# Mutating a minibinder against a Streptomyces cupin domain protein

The target, a cupin domain protein from Streptomyces: MRAVTRTDVPVEIEGDGVELRMQDIGGDTDVAFVRLPKGANMGPVLKAEPDGLCQVPHWGYMFKGRLLMHTREGDTTYEAGEAFYWAPGHVPEALEDCEYVDFSPRKEFEEVIGHIKANLG

The starting binder, a helical design of 86 residues: NDRRDLRADLINLLFFVKLGAKTPEAKRVYRRAKAAAKQVLAGNDDAIPELFSAMDRAKDLAKKSIVGDDIAELVRRIKAIIRRNQ

The target site includes a strand and loop from Ile13 to Val18, a loop and helix region from Pro37 to Ala48, and the chain's end, Asn119 to Gly121. All structures and binding effects here are inferred by computation rather than observed.

Every mutation is in the binder. Each variant is compared with the parent sequence, meaning the best design so far.

## Arginine 4 to glutamate, glycine 20 to threonine

Problem: In the binder's first helix, Arg4 grazes target Lys38 and Gly20 grazes target Leu120. Would these mutations tighten or loosen the predicted grip?

Solution: Tighten it, and both are carried forward. Glu4 has no lasting contact and Thr20 still only brushes Leu120, so these contacts leave the gain unexplained.

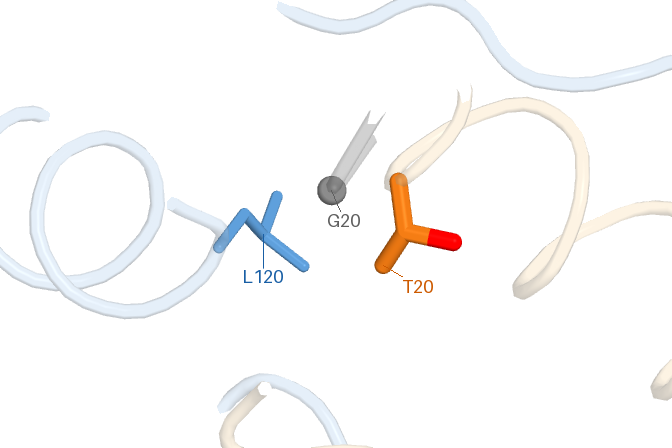
Glycine 20 to threonine near target Leu120, with the old residue gray, the new orange and the target blue. In every panel, a dashed line is a polar contact in that particular model; the description keeps to bonds found in a majority of the models.

## Tyrosine 30 to threonine, aspartate 70 to proline

Problem: Tyr30, in the binder's second helix, hydrogen-bonds to target Asp16. Asp70, in its fourth, touches target Pro44 and pairs with Lys47. Is this variant expected to keep, gain or lose binding?

Solution: Likely to lose a great deal. No reliable bound arrangement emerges. Threonine may fall short of Asp16, while proline removes a charge and may distort the helix.

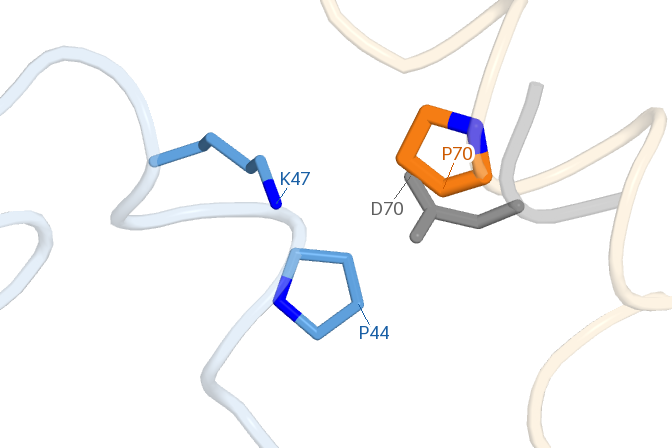
Aspartate 70 to proline near target Pro44 and Lys47.

## Isoleucine 11 to histidine, aspartate 70 to tyrosine

Problem: Binder Ile11 rests on target Ala40, and binder Asp70 pairs with target Lys47. Are these mutations expected to enhance or reduce affinity?

Solution: Expected to reduce it sharply. The binder cannot be placed with confidence, perhaps because a hydrophobic contact and a salt bridge are disturbed together.

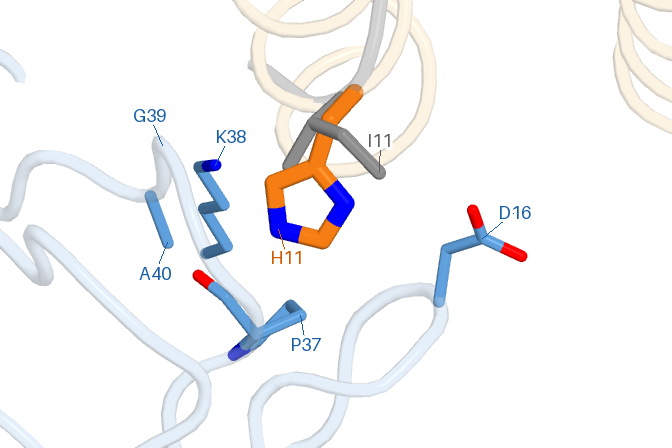
Isoleucine 11 to histidine, overlaid on the parent's pose, near target Pro37 and Ala40.

## Tyrosine 30 to arginine, lysine 34 to tryptophan

Problem: Binder Tyr30 and Lys34 hold target Asp16 by a hydrogen bond and a salt bridge. True or false: these mutations weaken predicted binding.

Solution: True, greatly. No convincing complex forms, possibly because arginine cannot substitute for both of Asp16's polar partners.

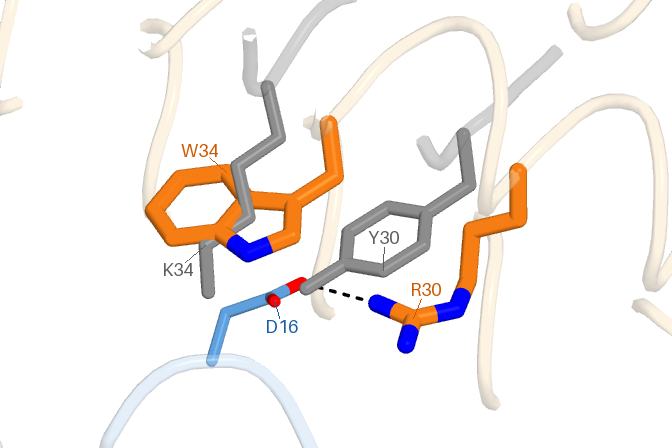
Tyrosine 30 to arginine and lysine 34 to tryptophan near target Asp16.

## Alanine 8 to leucine, asparagine 12 to serine, aspartate 70 to glutamine

Problem: Binder Ala8 skims target Gly39, Asn12 hydrogen-bonds to the target backbone at Gly39 and Asn41, and Asp70 pairs with target Lys47. Would the modelled grip tighten or loosen?

Solution: Loosen severely, leaving the binder's placement uncertain. Serine may be too short for those bonds, leucine may crowd the loop, and glutamine lacks the charge.

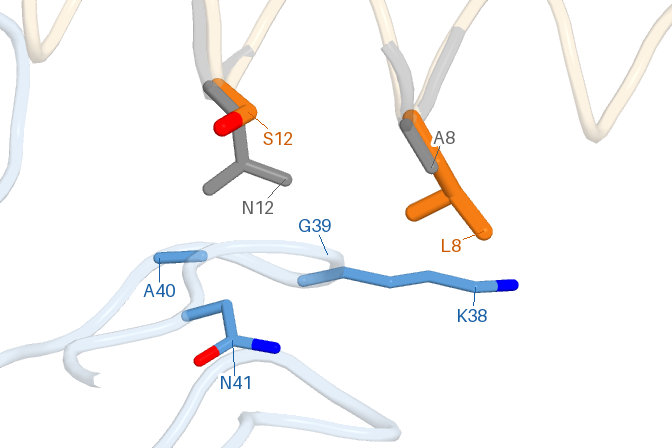
Asparagine 12 to serine and alanine 8 to leucine, overlaid on the parent's pose, near target Gly39 and Asn41.

## Phenylalanine 16 to leucine, lysine 18 to glycine

Problem: Binder Phe16 covers target Pro44 and Val45, and binder Lys18 lies against target Gly15. Should we expect binding to be kept, gained or lost?

Solution: Likely gained, and both mutations join the parent sequence. Leu16 retains only Pro44, and Gly18 has no stable contact. Elsewhere, binder Glu4, Ala8 and Phe15 engage target Lys38, Gly39 and Ile13 respectively, suggesting the helix seats better.

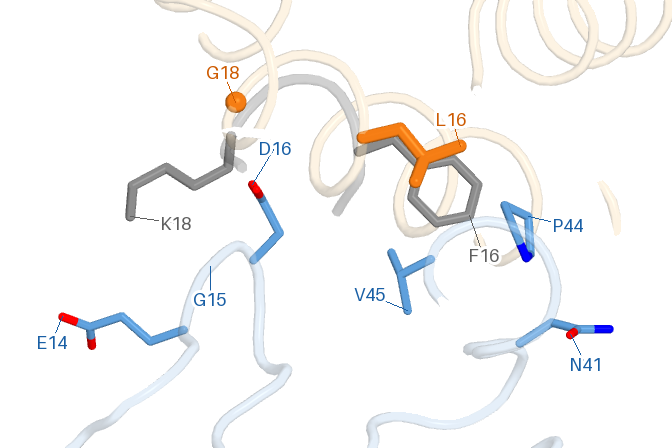
Phenylalanine 16 to leucine and lysine 18 to glycine near target Gly15, Pro44 and Val45.

## Isoleucine 11 to arginine, threonine 20 to glutamine

Problem: Binder Ile11 and Thr20 now rest on target Pro37 and Leu120 respectively. Is this pair of mutations expected to be affinity-enhancing or affinity-reducing?

Solution: Expected to be strongly reducing. Both contacts persist, and Arg11 even hydrogen-bonds to the backbone of target Lys38. Binder Ala8 leaves target Gly39, hinting at a poorer fit.

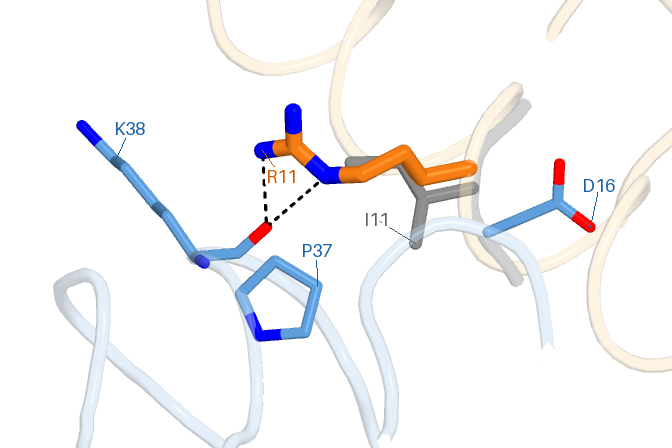
Isoleucine 11 to arginine near target Pro37 and Lys38.

## Leucine 14 to tyrosine, aspartate 70 to asparagine

Problem: Binder Leu14 touches target Asp16, while binder Asp70 meets target Pro44 and Lys47. True or false: this variant is predicted to bind more weakly.

Solution: True, much more weakly. Tyr14 still touches Asp16, but Asn70 offers Lys47 a hydrogen bond in place of the salt bridge, and binder Glu4 loses target Lys38. The missing charge pairs may be responsible.

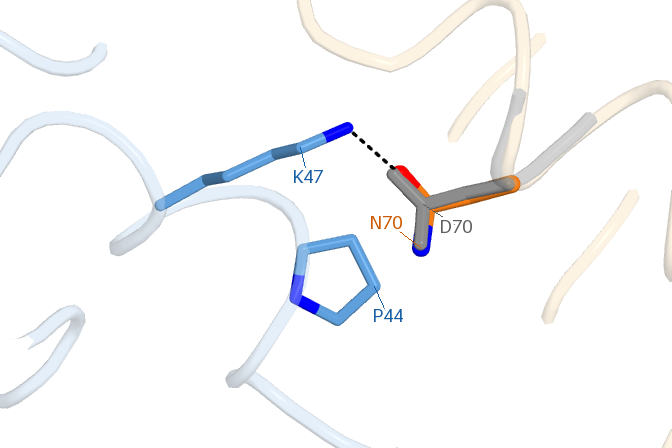
Aspartate 70 to asparagine near target Pro44 and Lys47.

## Alanine 8 to glutamate, isoleucine 66 to tyrosine, aspartate 70 to valine

Problem: Binder Ala8 meets target Gly39. Ile66, in a binder loop, nestles against target Lys47, Ala48 and Asn119, beside binder Asp70's salt bridge. Would the computed grip tighten or loosen?

Solution: Loosen drastically, with no dependable docking. Valine cannot pair with Lys47, and the two larger side chains may not fit.

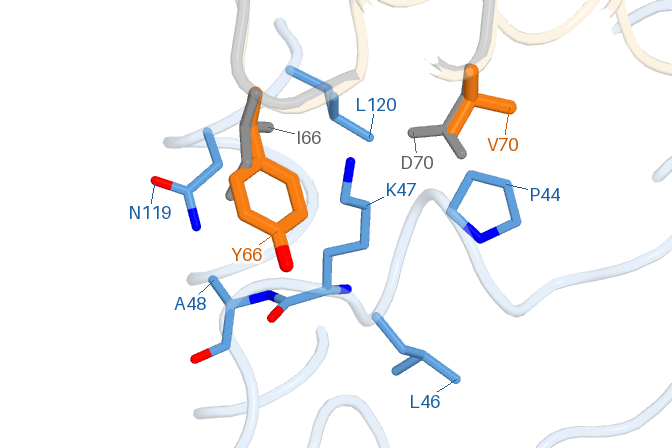
Isoleucine 66 to tyrosine and aspartate 70 to valine, overlaid on the parent's pose, near target Lys47, Ala48 and Asn119.

## Glutamate 4 to aspartate, isoleucine 11 to asparagine

Problem: Binder Glu4 pairs with target Lys38, and binder Ile11 covers target Pro37. Is the variant expected to keep, gain or lose binding?

Solution: Likely to lose heavily. Asp4, perhaps too short, drops the salt bridge, and Asn11 merely grazes target Lys38 and Gly39. Binder Asn12 also loses its hydrogen bond to Gly39, suggesting a disturbed fit along this loop.

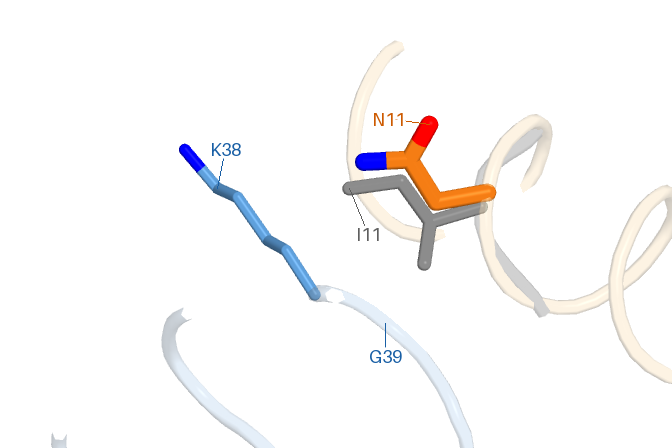
Isoleucine 11 to asparagine, with the parent overlaid on the new pose, near target Lys38 and Gly39.

## Lysine 22 to valine, tyrosine 30 to arginine

Problem: Binder loop residue Lys22 touches target Gly121, and binder Tyr30 hydrogen-bonds to target Asp16. Should predicted affinity rise or fall?

Solution: Fall steeply. Val22 keeps its contact and Arg30 forms a salt bridge with Asp16, so the contacts do not explain the loss.

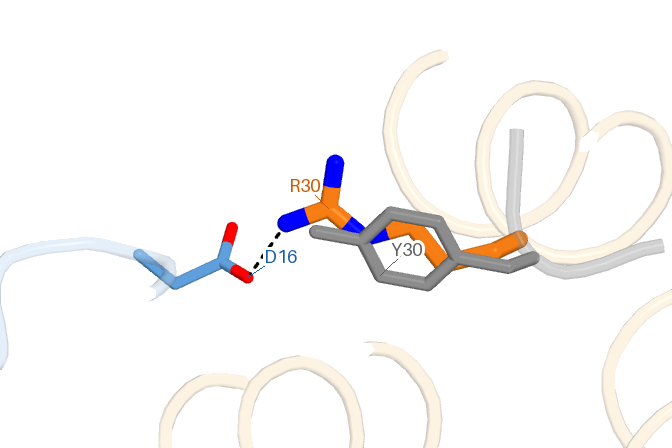
Tyrosine 30 to arginine near target Asp16.

## Alanine 8 to leucine, leucine 16 to glutamate, valine 67 to glutamate

Problem: Binder Ala8 meets target Gly39. Binder Leu16 and Val67 share target Pro44, with Val67 also reaching target Leu120. True or false: modelled binding weakens.

Solution: True, by a wide margin, and no trustworthy complex results. Two carboxylates probably suit this hydrophobic patch poorly, though Leu8 may contribute.

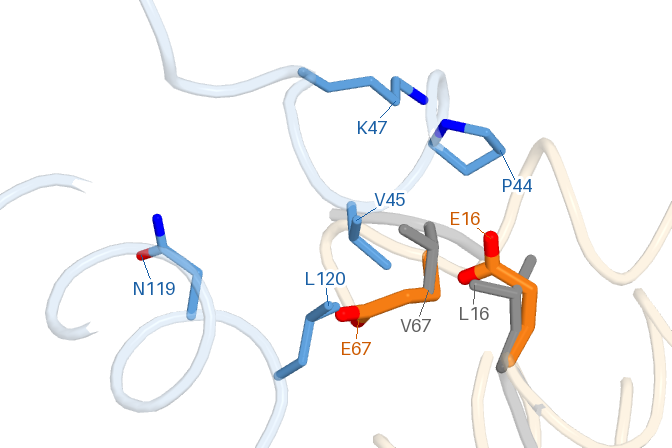
Valine 67 to glutamate and leucine 16 to glutamate, overlaid on the parent's pose, near target Pro44 and Leu120.

## Isoleucine 11 to arginine, lysine 59 to arginine

Problem: Binder Ile11 sits on target Pro37, while Lys59, in the binder's third helix, has no regular target partner. Would the predicted grip tighten or loosen?

Solution: Loosen greatly. Arg11 keeps Pro37 and pairs with target Asp97, while Arg59 stays unengaged. Binder Ala8 and Asn12 lose their packing against target Gly39 and Ala40, so bulk at position 11 may unsettle its neighbours.

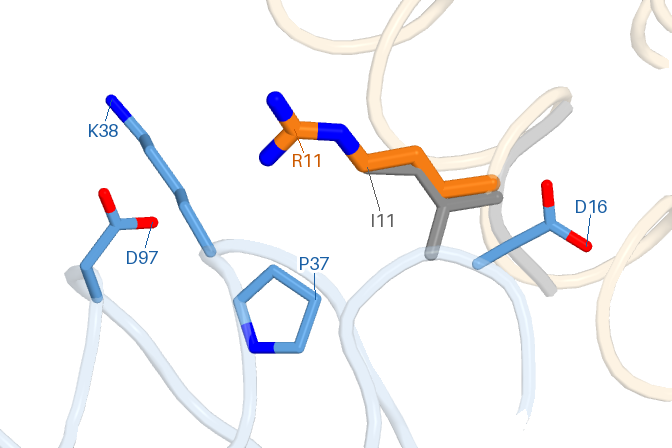
Isoleucine 11 to arginine near target Pro37 and Asp97.

## Leucine 14 to phenylalanine, leucine 19 to phenylalanine

Problem: Binder Leu14 and Leu19 touch target Asp16 and Leu120 respectively. Would you expect this variant to keep, gain or lose binding?

Solution: Likely to lose it. Phe19 adds target Ile13 and Ile116, but Phe14 scarcely meets Asp16, and binder Ile66 leaves target Ala48. The rings may shift the fit.

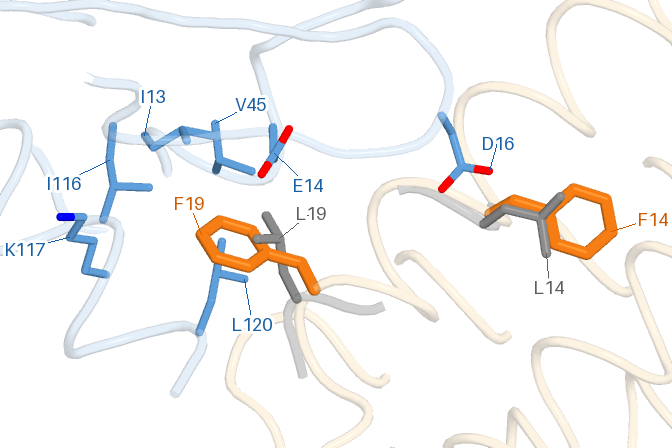
Leucines 14 and 19 to phenylalanine near target Ile13, Asp16, Ile116 and Leu120.

## Asparagine 12 to methionine, alanine 26 to methionine, isoleucine 66 to glutamate

Problem: Binder Asn12 bonds to the target backbone, Ile66 lies against target Lys47, Ala48 and Asn119, and binder Ala26 is off the interface. Are these mutations expected to enhance or reduce affinity?

Solution: Expected to reduce it severely. The binder finds no clear position, plausibly because methionine cannot replace asparagine's hydrogen bonds and glutamate spoils the loop's packing.

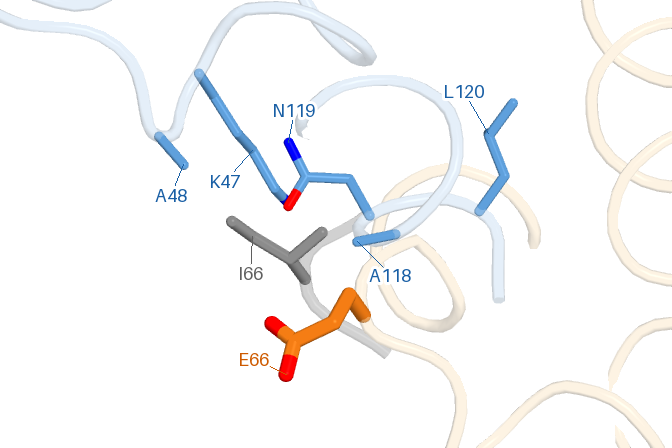
Isoleucine 66 to glutamate near target Lys47, Ala48 and Asn119.

## Glycine 18 to lysine, proline 24 to aspartate, isoleucine 78 to threonine

Problem: Gly18, Pro24 and Ile78, in the binder's first, second and fourth helices, all lack lasting target contacts. True or false: these mutations weaken predicted binding.

Solution: False, it is predicted to strengthen, and all three are carried forward. The restored Lys18 hydrogen-bonds to the backbone of target Glu14, which binder Phe15 now touches too. That may help, although Asp24 and Thr78, still off the interface, could act indirectly.

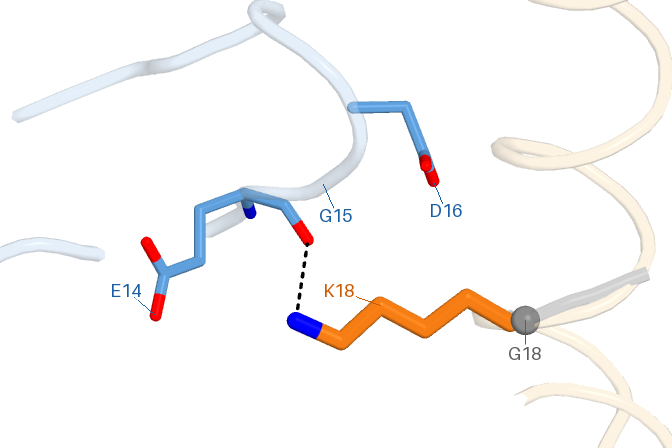
Glycine 18 to lysine near target Glu14 and Gly15.

## Alanine 8 to aspartate, leucine 14 to methionine

Problem: Binder Ala8 and Leu14 rest against target Gly39 and Asp16 respectively. Would the computed grip tighten or loosen?

Solution: Loosen sharply. Both contacts survive and Asp8 pairs with target Lys38, but binder Arg7 now lies near that lysine, and binder Phe15 loses target Glu14. Repulsion and lost packing may outweigh the new bridge.

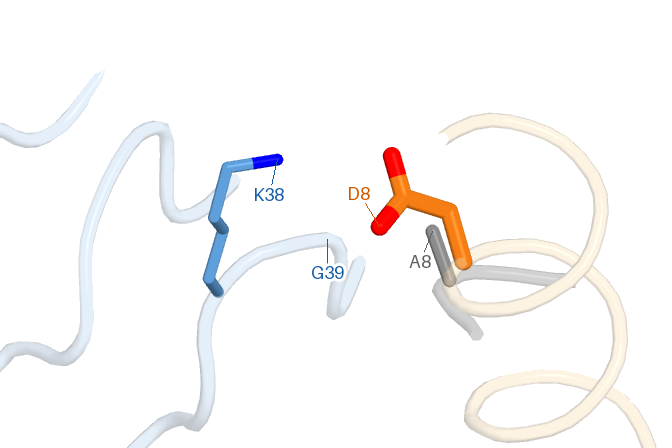
Alanine 8 to aspartate near target Lys38 and Gly39.

## What this target wants from a binder

The best design is the variant that adds glycine 18 to lysine, proline 24 to aspartate and isoleucine 78 to threonine: NDREDLRADLINLLFLVKLTAKTDEAKRVYRRAKAAAKQVLAGNDDAIPELFSAMDRAKDLAKKSIVGDDIAELVRRTKAIIRRNQ

It differs from the start at Glu4, Leu16, Thr20, Asp24 and Thr78, and is predicted to bind far better, with a confidently modelled interface.

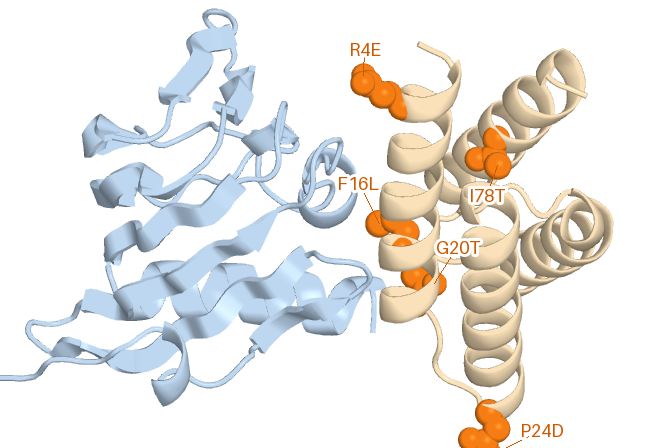
The final complex, with the target pale blue, the binder pale orange and side chains that differ from the start as orange spheres.

The predictions favor a hydrophobic face on the binder's first helix: Ile11 on target Pro37, Phe15 across target Ile13, Val18 and Met42, and leucines at binder positions 14, 16 and 19. Binder Ile66 and Val67 extend this packing. Beside target Gly39, they favor a small residue at position 8 and the backbone-binding amide of Asn12.

The favored polar partners are binder Tyr30 and Lys34 for target Asp16, Glu4 for target Lys38, Asp70 for target Lys47, and Lys18 for the backbone of target Glu14.

Because every variant combines mutations, lessons about single positions remain inferences. Still, the predictions argue against enlarging binder position 8 or 14, putting polar residues at 11, placing charges at 16, 66 or 67, and replacing Asn12, Tyr30 or Asp70. An added salt bridge is no guarantee of better predicted binding.